Client: My target is a PD(D/E)XK endonuclease domain-containing protein from Chloroflexota: MTINKTNAMQNGQGSPSILLLSKQKNSKKQGDIGLAIAIAWFEMNGYPTLIPLTDSQDYDLGIDLGHKIARVQVRTTYHKKESGVYKVNLAVSGGNRSGIGKIKYFDPQKVDYLFVVTETLEKYFIPSILIEARRVVTLSDKYAEYKVE

The starting nanobody is: QVQLVESGGSLVQPGGSLRLSCAASGRTVLVRVRGWFRQAPGKEREFVAAIRLRSGSTNYADSAKGRFTLSRDNTKNTVYLQMNSLKPDDTAVYYCAAGLAPDNVRDPSNYEYWGQGTQVTVSS

Modelled complex:
């Protein structure tokens, strides 16, 4: 009775279902998972995290670097271009309360870093000032220096 | 917290050589650039050299180019500054710095962590 289901677990070859970002049916849930991954990653590496109490800010997270609190925007991506590189959507629909129809573009003056989590759990920690795009950025080799483990 | 400890500063004669070391400890996973700066009495802190830790790319101030060599040992989390053909004008306190992701490695305001400094004196 257990033969068919047990073999699927042991073989693993028919289902890479442990990668969750591209498999989520709800885009808000995908964002929540990305934020949870970022929080866990920073905390595991010894960086205390802070969450804004309100949702009007352009950043999702503060991280304590010791000498300052840095403002971090967290993004997830599963959108590959034909070249094999990821695209990252920087624009969001308004704030939580005012999410009706308004688009908020990336503002590097209001965010110190962008933290990106790809569908394969690659992670990037990129200074916002290096990001010239306001709507979509491509994770080209330009950003390879900012990949973190 | 990242702690940076410089060593190797001493008194040398003009034309001599010194090797400075900077060991990093603590939470270094976000550190992407290590730099050396120096400050002579009465002067502003000035850029000497920097190395990007992932690529190994180096950047030297004009005053250092051709005389100083920056290298790294990632297994010891340490960078080295080999200083050759030293001149009296090189006399300064040398500071090691670590930056999380600076866009301009020459700008000291882009470095989040600093060592206490090591004195280099070039005098006959």
């Amino acid at each position: 009775m257990t033969i068919n289901k047990t073999n699927a677990m042991q073989n693993g070859q028919g289902s890479p279902s442990i990668l969750l970002l591209s498999k989520q049916k709800n885009s808000k849930k995908q964002g929540d998972i990305g934020l949870a991954i970022a929080i866990a990653w920073f905390e595991m590496n010894g960086y205390p995290t802070l969450i804004p109490l309100t949702d009007s800010q352009d950043y999702d997270l503060g991280i304590d670097l010791g000498h300052k609190i840095a403002r971090v925007q967290v993004r997830t991506t599963y959108h590959k271009k034909e070249s094999g590189v990821y695209k990252v959507n920087l624009a969001v629909s308004g704030g939580n309360r005012s999410g009706i129809g308004k688009i908020k573009y990336f503002d590097p003056q209001k965010v110190d870093y962008l933290f990106v989590v790809t569908e394969t759990l690659e992670k990037y920690f990129i200074p916002s000032i290096l990001i010239e795009a306001r709507r979509v950025v491509t994770l080209s080799d330009k950003y390879a220096e900012y990949k973190v483990e | 917290q990242v702690q940076l400890v410089e060593s190797g500063g001493s008194l040398v004669q003009p034309g001599g050589s010194l090797r400075l070391s900077c060991a990093a400890s603590g939470r270094t996973v976000l550190v992407r650039v290590r730099g050396w700066f120096r400050q002579a009495p009465g002067k502003e802190r000035e850029f000497v050299a920097a190395i990007r830790l992932r690529s190994g790319s180096t950047n030297y101030a004009d005053s250092a180019k051709g005389r100083f060599t920056l290298s790294r040992d990632n297994t010891k989390n340490t960078v080295y500054l080999q200083m050759n053909s030293l001149k009296p004008d090189d006399t300064a306190v040398y500071y090691c710095a670590a930056g999380l992701a600076p866009d301009n490695v020459r700008d000291p305001s882009n470095y989040e962590y600093w060592g206490q400094g090591t004195q280099v004196t070039v005098s006959s």

How does it sit?

Consultant: Every structure here is modelled, and each verdict on binding is a prediction from that model, not a measurement. Numbering runs sequentially along each chain, without an antibody scheme. CDR1 lies against target W41, Y47 and F125, CDR2 meets target E145, and CDR3 reaches target L65, H67, P127 and L130.

Client: The first step is R54→K in the binder's CDR2. What happens?

Consultant: The arginine touches target A144, E145 and K147 and forms a salt bridge with E149. Predicted affinity is about unchanged, so the starting design remains the parent sequence. Lysine keeps only A144 and E145, suggesting the bridge is dispensable.

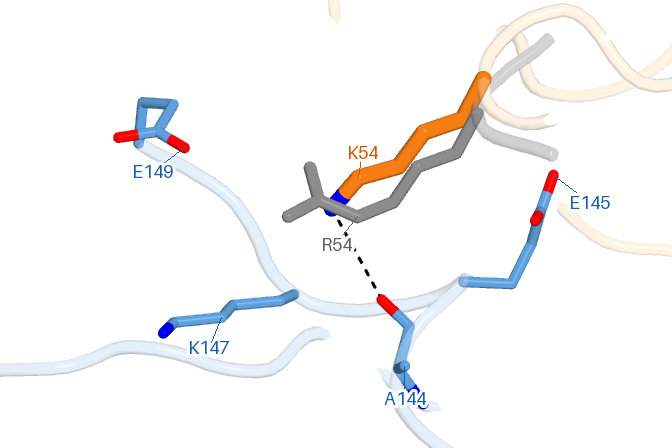
R54→K beside target A144, E145, K147 and E149, with the old side chain gray, the new one orange and target residues blue. The close-ups each come from a single predicted structure, whose polar contacts are dashed; the description keeps to bonds found in a majority of the models.

Client: What about Y113→N in CDR3, where the tyrosine hydrogen-bonds to target L65's backbone?

Consultant: It is expected to hurt and is dropped. The model cannot place this variant reliably; perhaps asparagine is too short to reach that backbone.

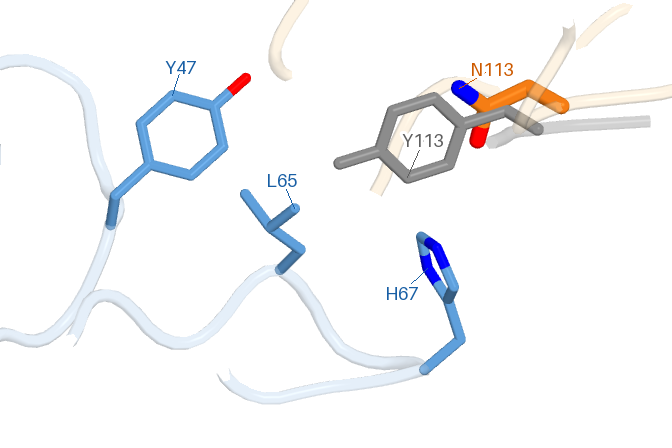
Binder Y113→N near target Y47, L65 and H67.

Client: And R32→F in CDR1 with P102→A in CDR3?

Consultant: R32 bonds to the backbone of target E145 and K147, while P102 grazes Y146. Predicted affinity is higher, and both replacements enter the parent sequence. F32 nestles against target F125, Y146 and V148, and A102 gains packing and a backbone hydrogen bond with Y146. A ring plausibly suits this hydrophobic patch, and removing proline frees a backbone amide, but either could explain the gain.

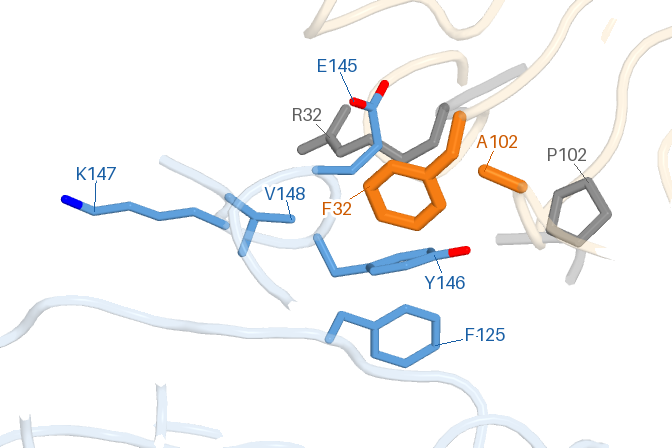
R32→F and P102→A with target F125, Y146 and V148.

Client: How does V29→A in CDR1 fare together with R54→K?

Consultant: V29 rests on target W41, N45 and Y47; R54 now contacts just E145. The pair is predicted to be helpful and is kept. A29 retains W41 and N45, while K54 adds K147 and a salt bridge to E149. The smaller residue or the bridge may be responsible, though lysine alone made no difference earlier.

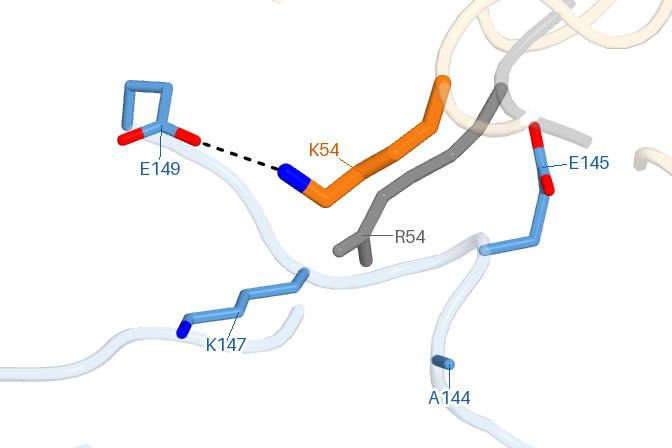
R54→K with target E145, K147 and E149.

Client: F32→N replaces the ring lying on target F125, Y146 and V148. What follows?

Consultant: Predicted affinity is lower, so F32 stays. Asparagine touches only Y146, probably being too small and polar to cover the patch.

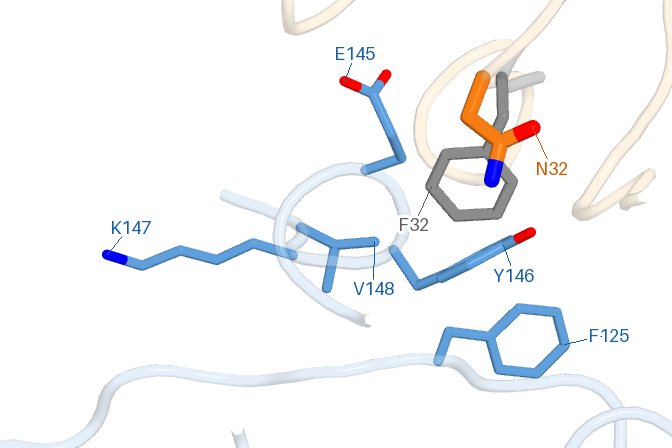
F32→N with target F125, Y146 and V148.

Client: What of S55→G in CDR2 with D103→Y in CDR3?

Consultant: S55 hydrogen-bonds to target E145; D103 touches L130 and bonds to Y146. This step is predicted to be harmful and is discarded. G55 has no lasting contact, Y103 lies on target I129 and L130, and binder A102 loses target Y146. Glycine's flexibility or tyrosine's bulk might unsettle the loops.

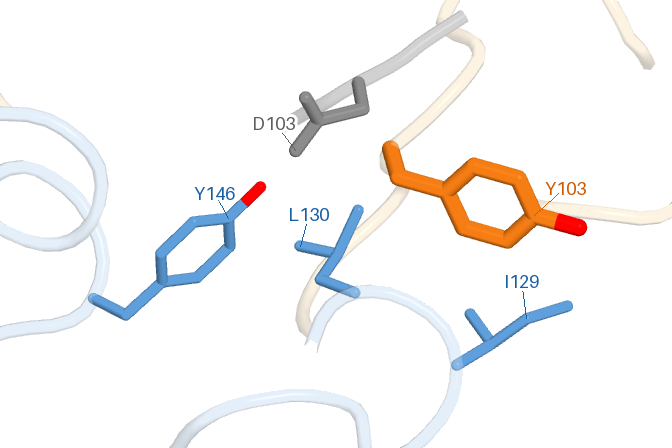
D103→Y with target I129, L130 and Y146.

Client: And E112→Y, where CDR3 leans on target H67?

Consultant: It is predicted to be harmless, without improving on the parent sequence, which stands. Tyrosine also leans on H67, so that contact seems not to need an acid.

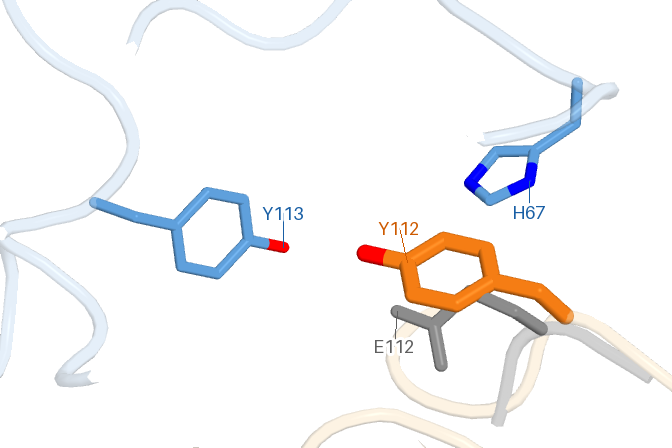
E112→Y beside the target's H67 and Y113.

Client: Suppose T28→W in CDR1 comes with A102→L.

Consultant: T28 only brushes target Y47, whereas A102 packs and bonds with Y146. The combination is expected to hurt, and neither is kept. W28 still just brushes Y47, and L102 scarcely reaches P127 or Y146. Leucine may be too bulky to sit close, although its effect is not isolated.

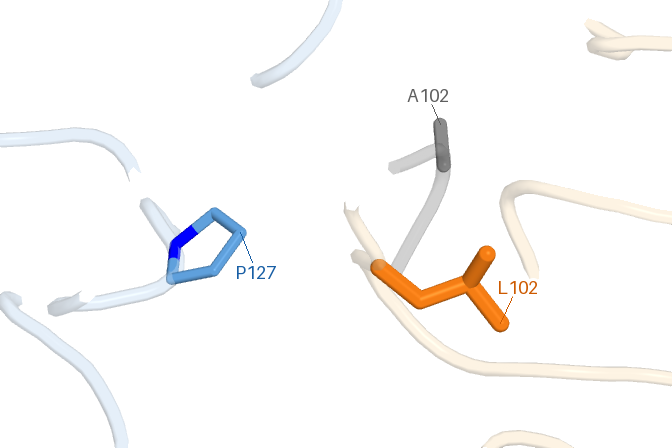
A102→L near target P127, with the old binder laid onto the new pose.

Client: What about A29→T with E112→K? The alanine touches target W41 and N45, the glutamate H67.

Consultant: Predicted affinity is much lower, and the parent sequence stands. No trustworthy pose emerges, so contacts cannot explain the loss.

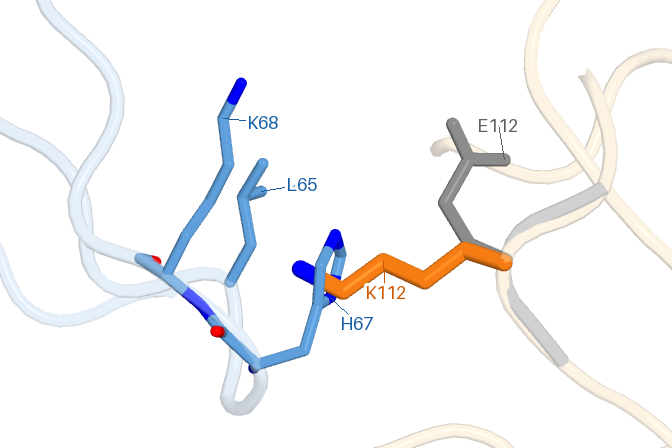
E112→K near target L65, H67 and K68, with the variant laid onto the earlier design's pose.

Client: How about R27→I in CDR1?

Consultant: R27 makes hydrogen bonds with target G46, Y47, D64 and L65. Little change in affinity is predicted, and arginine stays. Isoleucine still lies against G46 and Y47, while binder Q1 takes up D64 and L65, which may compensate.

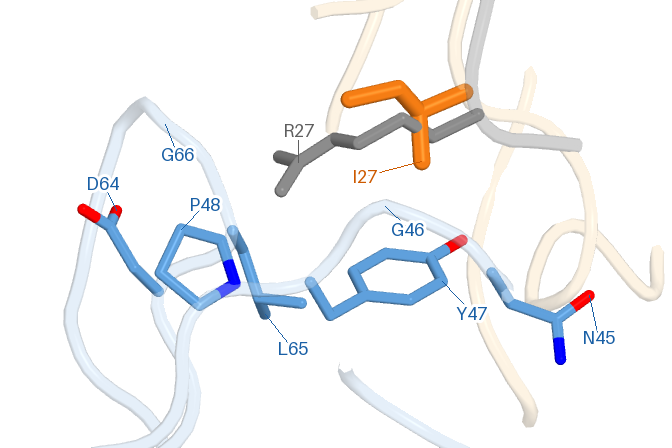
R27→I with target G46, Y47, D64 and L65.

Client: And L30→D in CDR1 with A101→F in CDR3?

Consultant: L30 sits among target W41, Y47 and F125; A101 skims P127 and Y146. The pair is expected to hurt badly and is dropped. D30 bonds to Y47 but loses W41, F101 meets P127 and I129, and binder L100 and Y113 lose target L65. Burying a charge among aromatic rings is a likely cost, though the added phenylalanine could also displace CDR3.

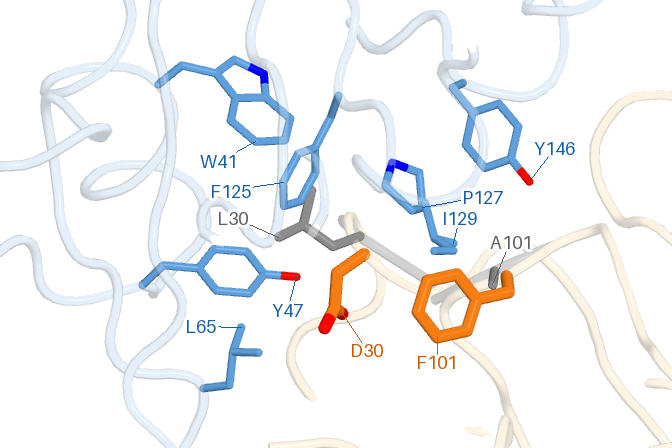
L30→D and A101→F with target W41, Y47, F125, P127 and I129.

Client: What does F32→K do at the target's F125, Y146 and V148 patch?

Consultant: It lowers predicted affinity, so the ring remains. Lysine, like asparagine, reaches only Y146; a flexible, charged chain appears to cover this surface poorly.

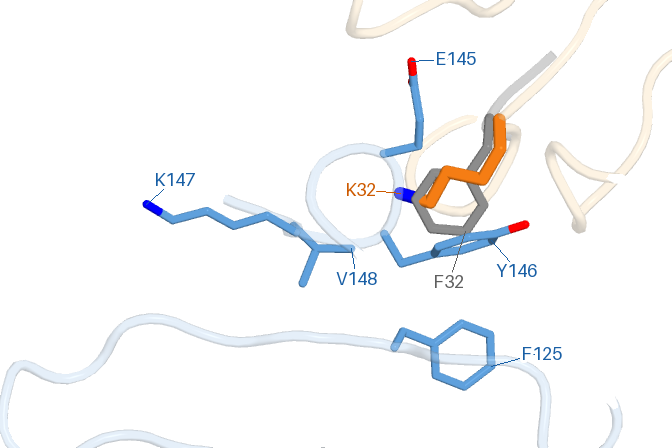
F32→K with target F125, Y146 and V148.

Client: And D103→T with E112→K?

Consultant: D103 contacts target L130 and Y146, and E112 contacts H67. Together the replacements are predicted to be very harmful and are rejected. The binder shifts, with T103 on target I129 and L130 and K112 over at G46 and Y47. Both steps containing K112 fare badly, casting suspicion on the charge reversal.

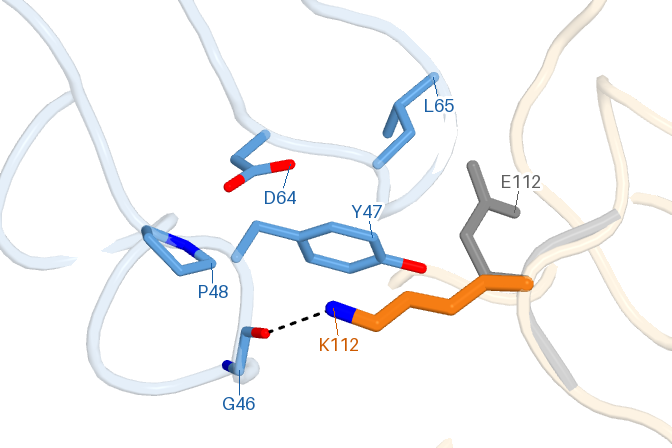
E112→K near target G46 and Y47, with the old binder laid onto the new pose.

Client: What about D103→T alone, at those same L130 and Y146 contacts?

Consultant: Predicted affinity holds about level, and the parent sequence is unchanged. Threonine's packing on target I129 and L130 may offset the lost Y146 bond. This points to E112→K as the main liability in the previous step.

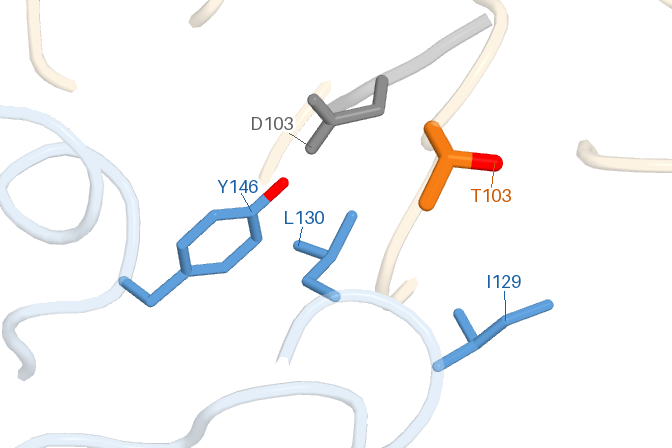
D103→T with target I129, L130 and Y146.

Client: N104→Y changes a CDR3 residue with no stable target contact. Does it matter?

Consultant: It is expected to help and joins the parent sequence. Tyrosine reaches target I129 and L130, probably covering hydrophobic helix surface that asparagine leaves exposed.

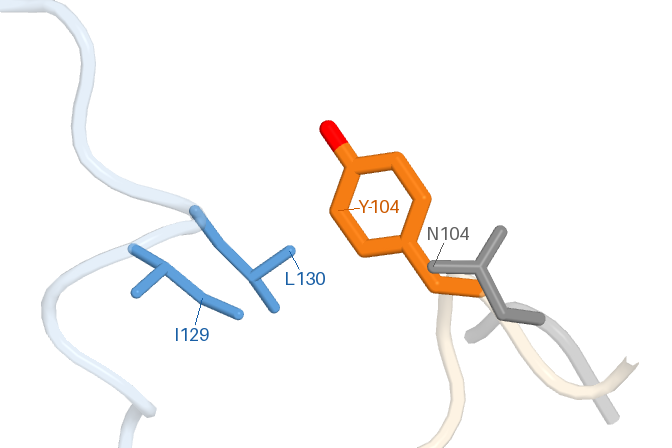
N104→Y with target I129 and L130.

Client: And E112→D, against target H67?

Consultant: The prediction is neutral, so glutamate stays. Aspartate adds a hydrogen bond to H67 and a salt bridge to target K68, without evident gain. That nearby positive charge might explain why lysine is disfavored here while acids and tyrosine are tolerated.

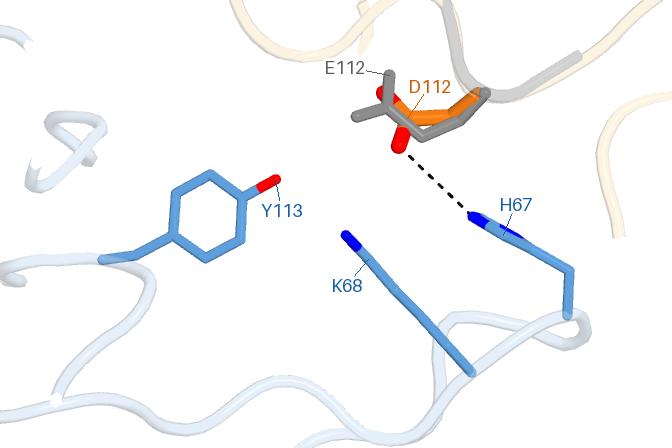
E112→D beside the target's H67, K68 and Y113.

Client: How do A101→N and R106→G fare in CDR3?

Consultant: A101 rests on target P127, and R106 has no consistent partner on the target. Predicted affinity is higher, and both are carried forward. N101 keeps P127 and hydrogen-bonds to Y146, while G106 remains unengaged. The new bond is a plausible cause, but glycine could also alter the loop.

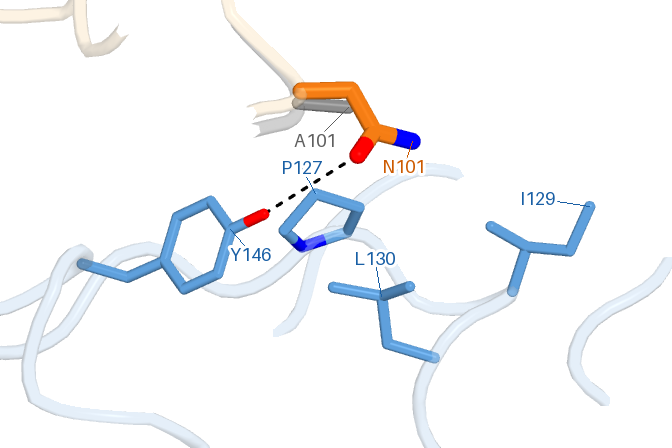
A101→N with target P127, I129, L130 and Y146.

Client: What about F32→L, again facing target F125, Y146 and V148?

Consultant: The replacement is predicted to be harmful and is left out. Leucine touches only Y146, and binder L53 and K54 lose backbone bonds with target E145. Hydrophobicity alone seems insufficient; the ring's breadth probably matters.

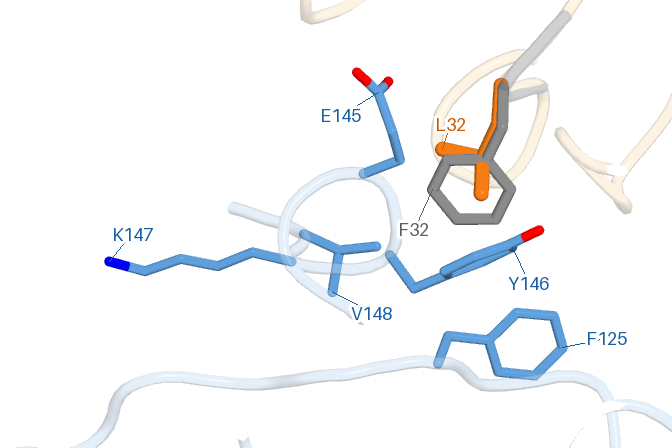
F32→L with target F125, Y146 and V148.

Client: Which design comes out best overall?

Consultant: The one carrying V29→A, R32→F, R54→K, A101→N, P102→A, N104→Y and R106→G, with predicted affinity far higher than at the start: QVQLVESGGSLVQPGGSLRLSCAASGRTALVFVRGWFRQAPGKEREFVAAIRLKSGSTNYADSAKGRFTLSRDNTKNTVYLQMNSLKPDDTAVYYCAAGLNADYVGDPSNYEYWGQGTQVTVSS

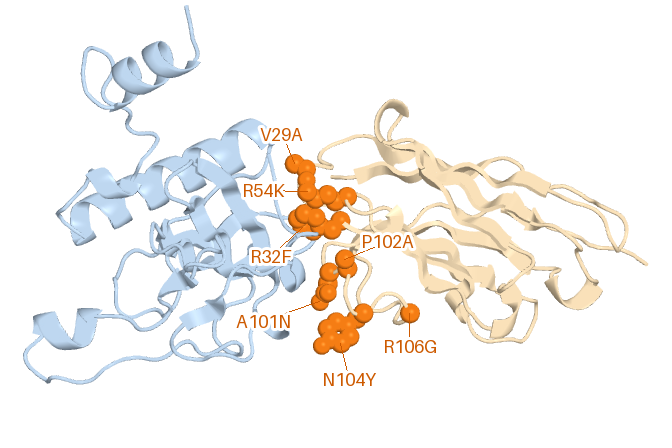
The final complex, with the target pale blue, the binder pale orange and side chains that differ from the start as orange spheres.

Client: So what does this target want from a binder?

Consultant: The predictions favor hydrophobic coverage from CDR1: L30 among target W41, F42, Y47 and F125, and phenylalanine at 32 across target F125, Y146 and V148. In CDR3 they favor tyrosine at 104 by target L130 and at 113 by target L65 and H67. Small residues at binder 29 and 102 and a hydrogen-bonding asparagine at 101 also look suitable, though that evidence comes from paired replacements. CDR2 supplies polar contacts around target E145, and binder 27, 54, 103 and 112 tolerate some variety.

The predictions argue against asparagine, lysine or leucine at binder 32, asparagine at 113 and lysine at 112. Less certainly, they discourage an acid at 30 and bulk at 101 or 102.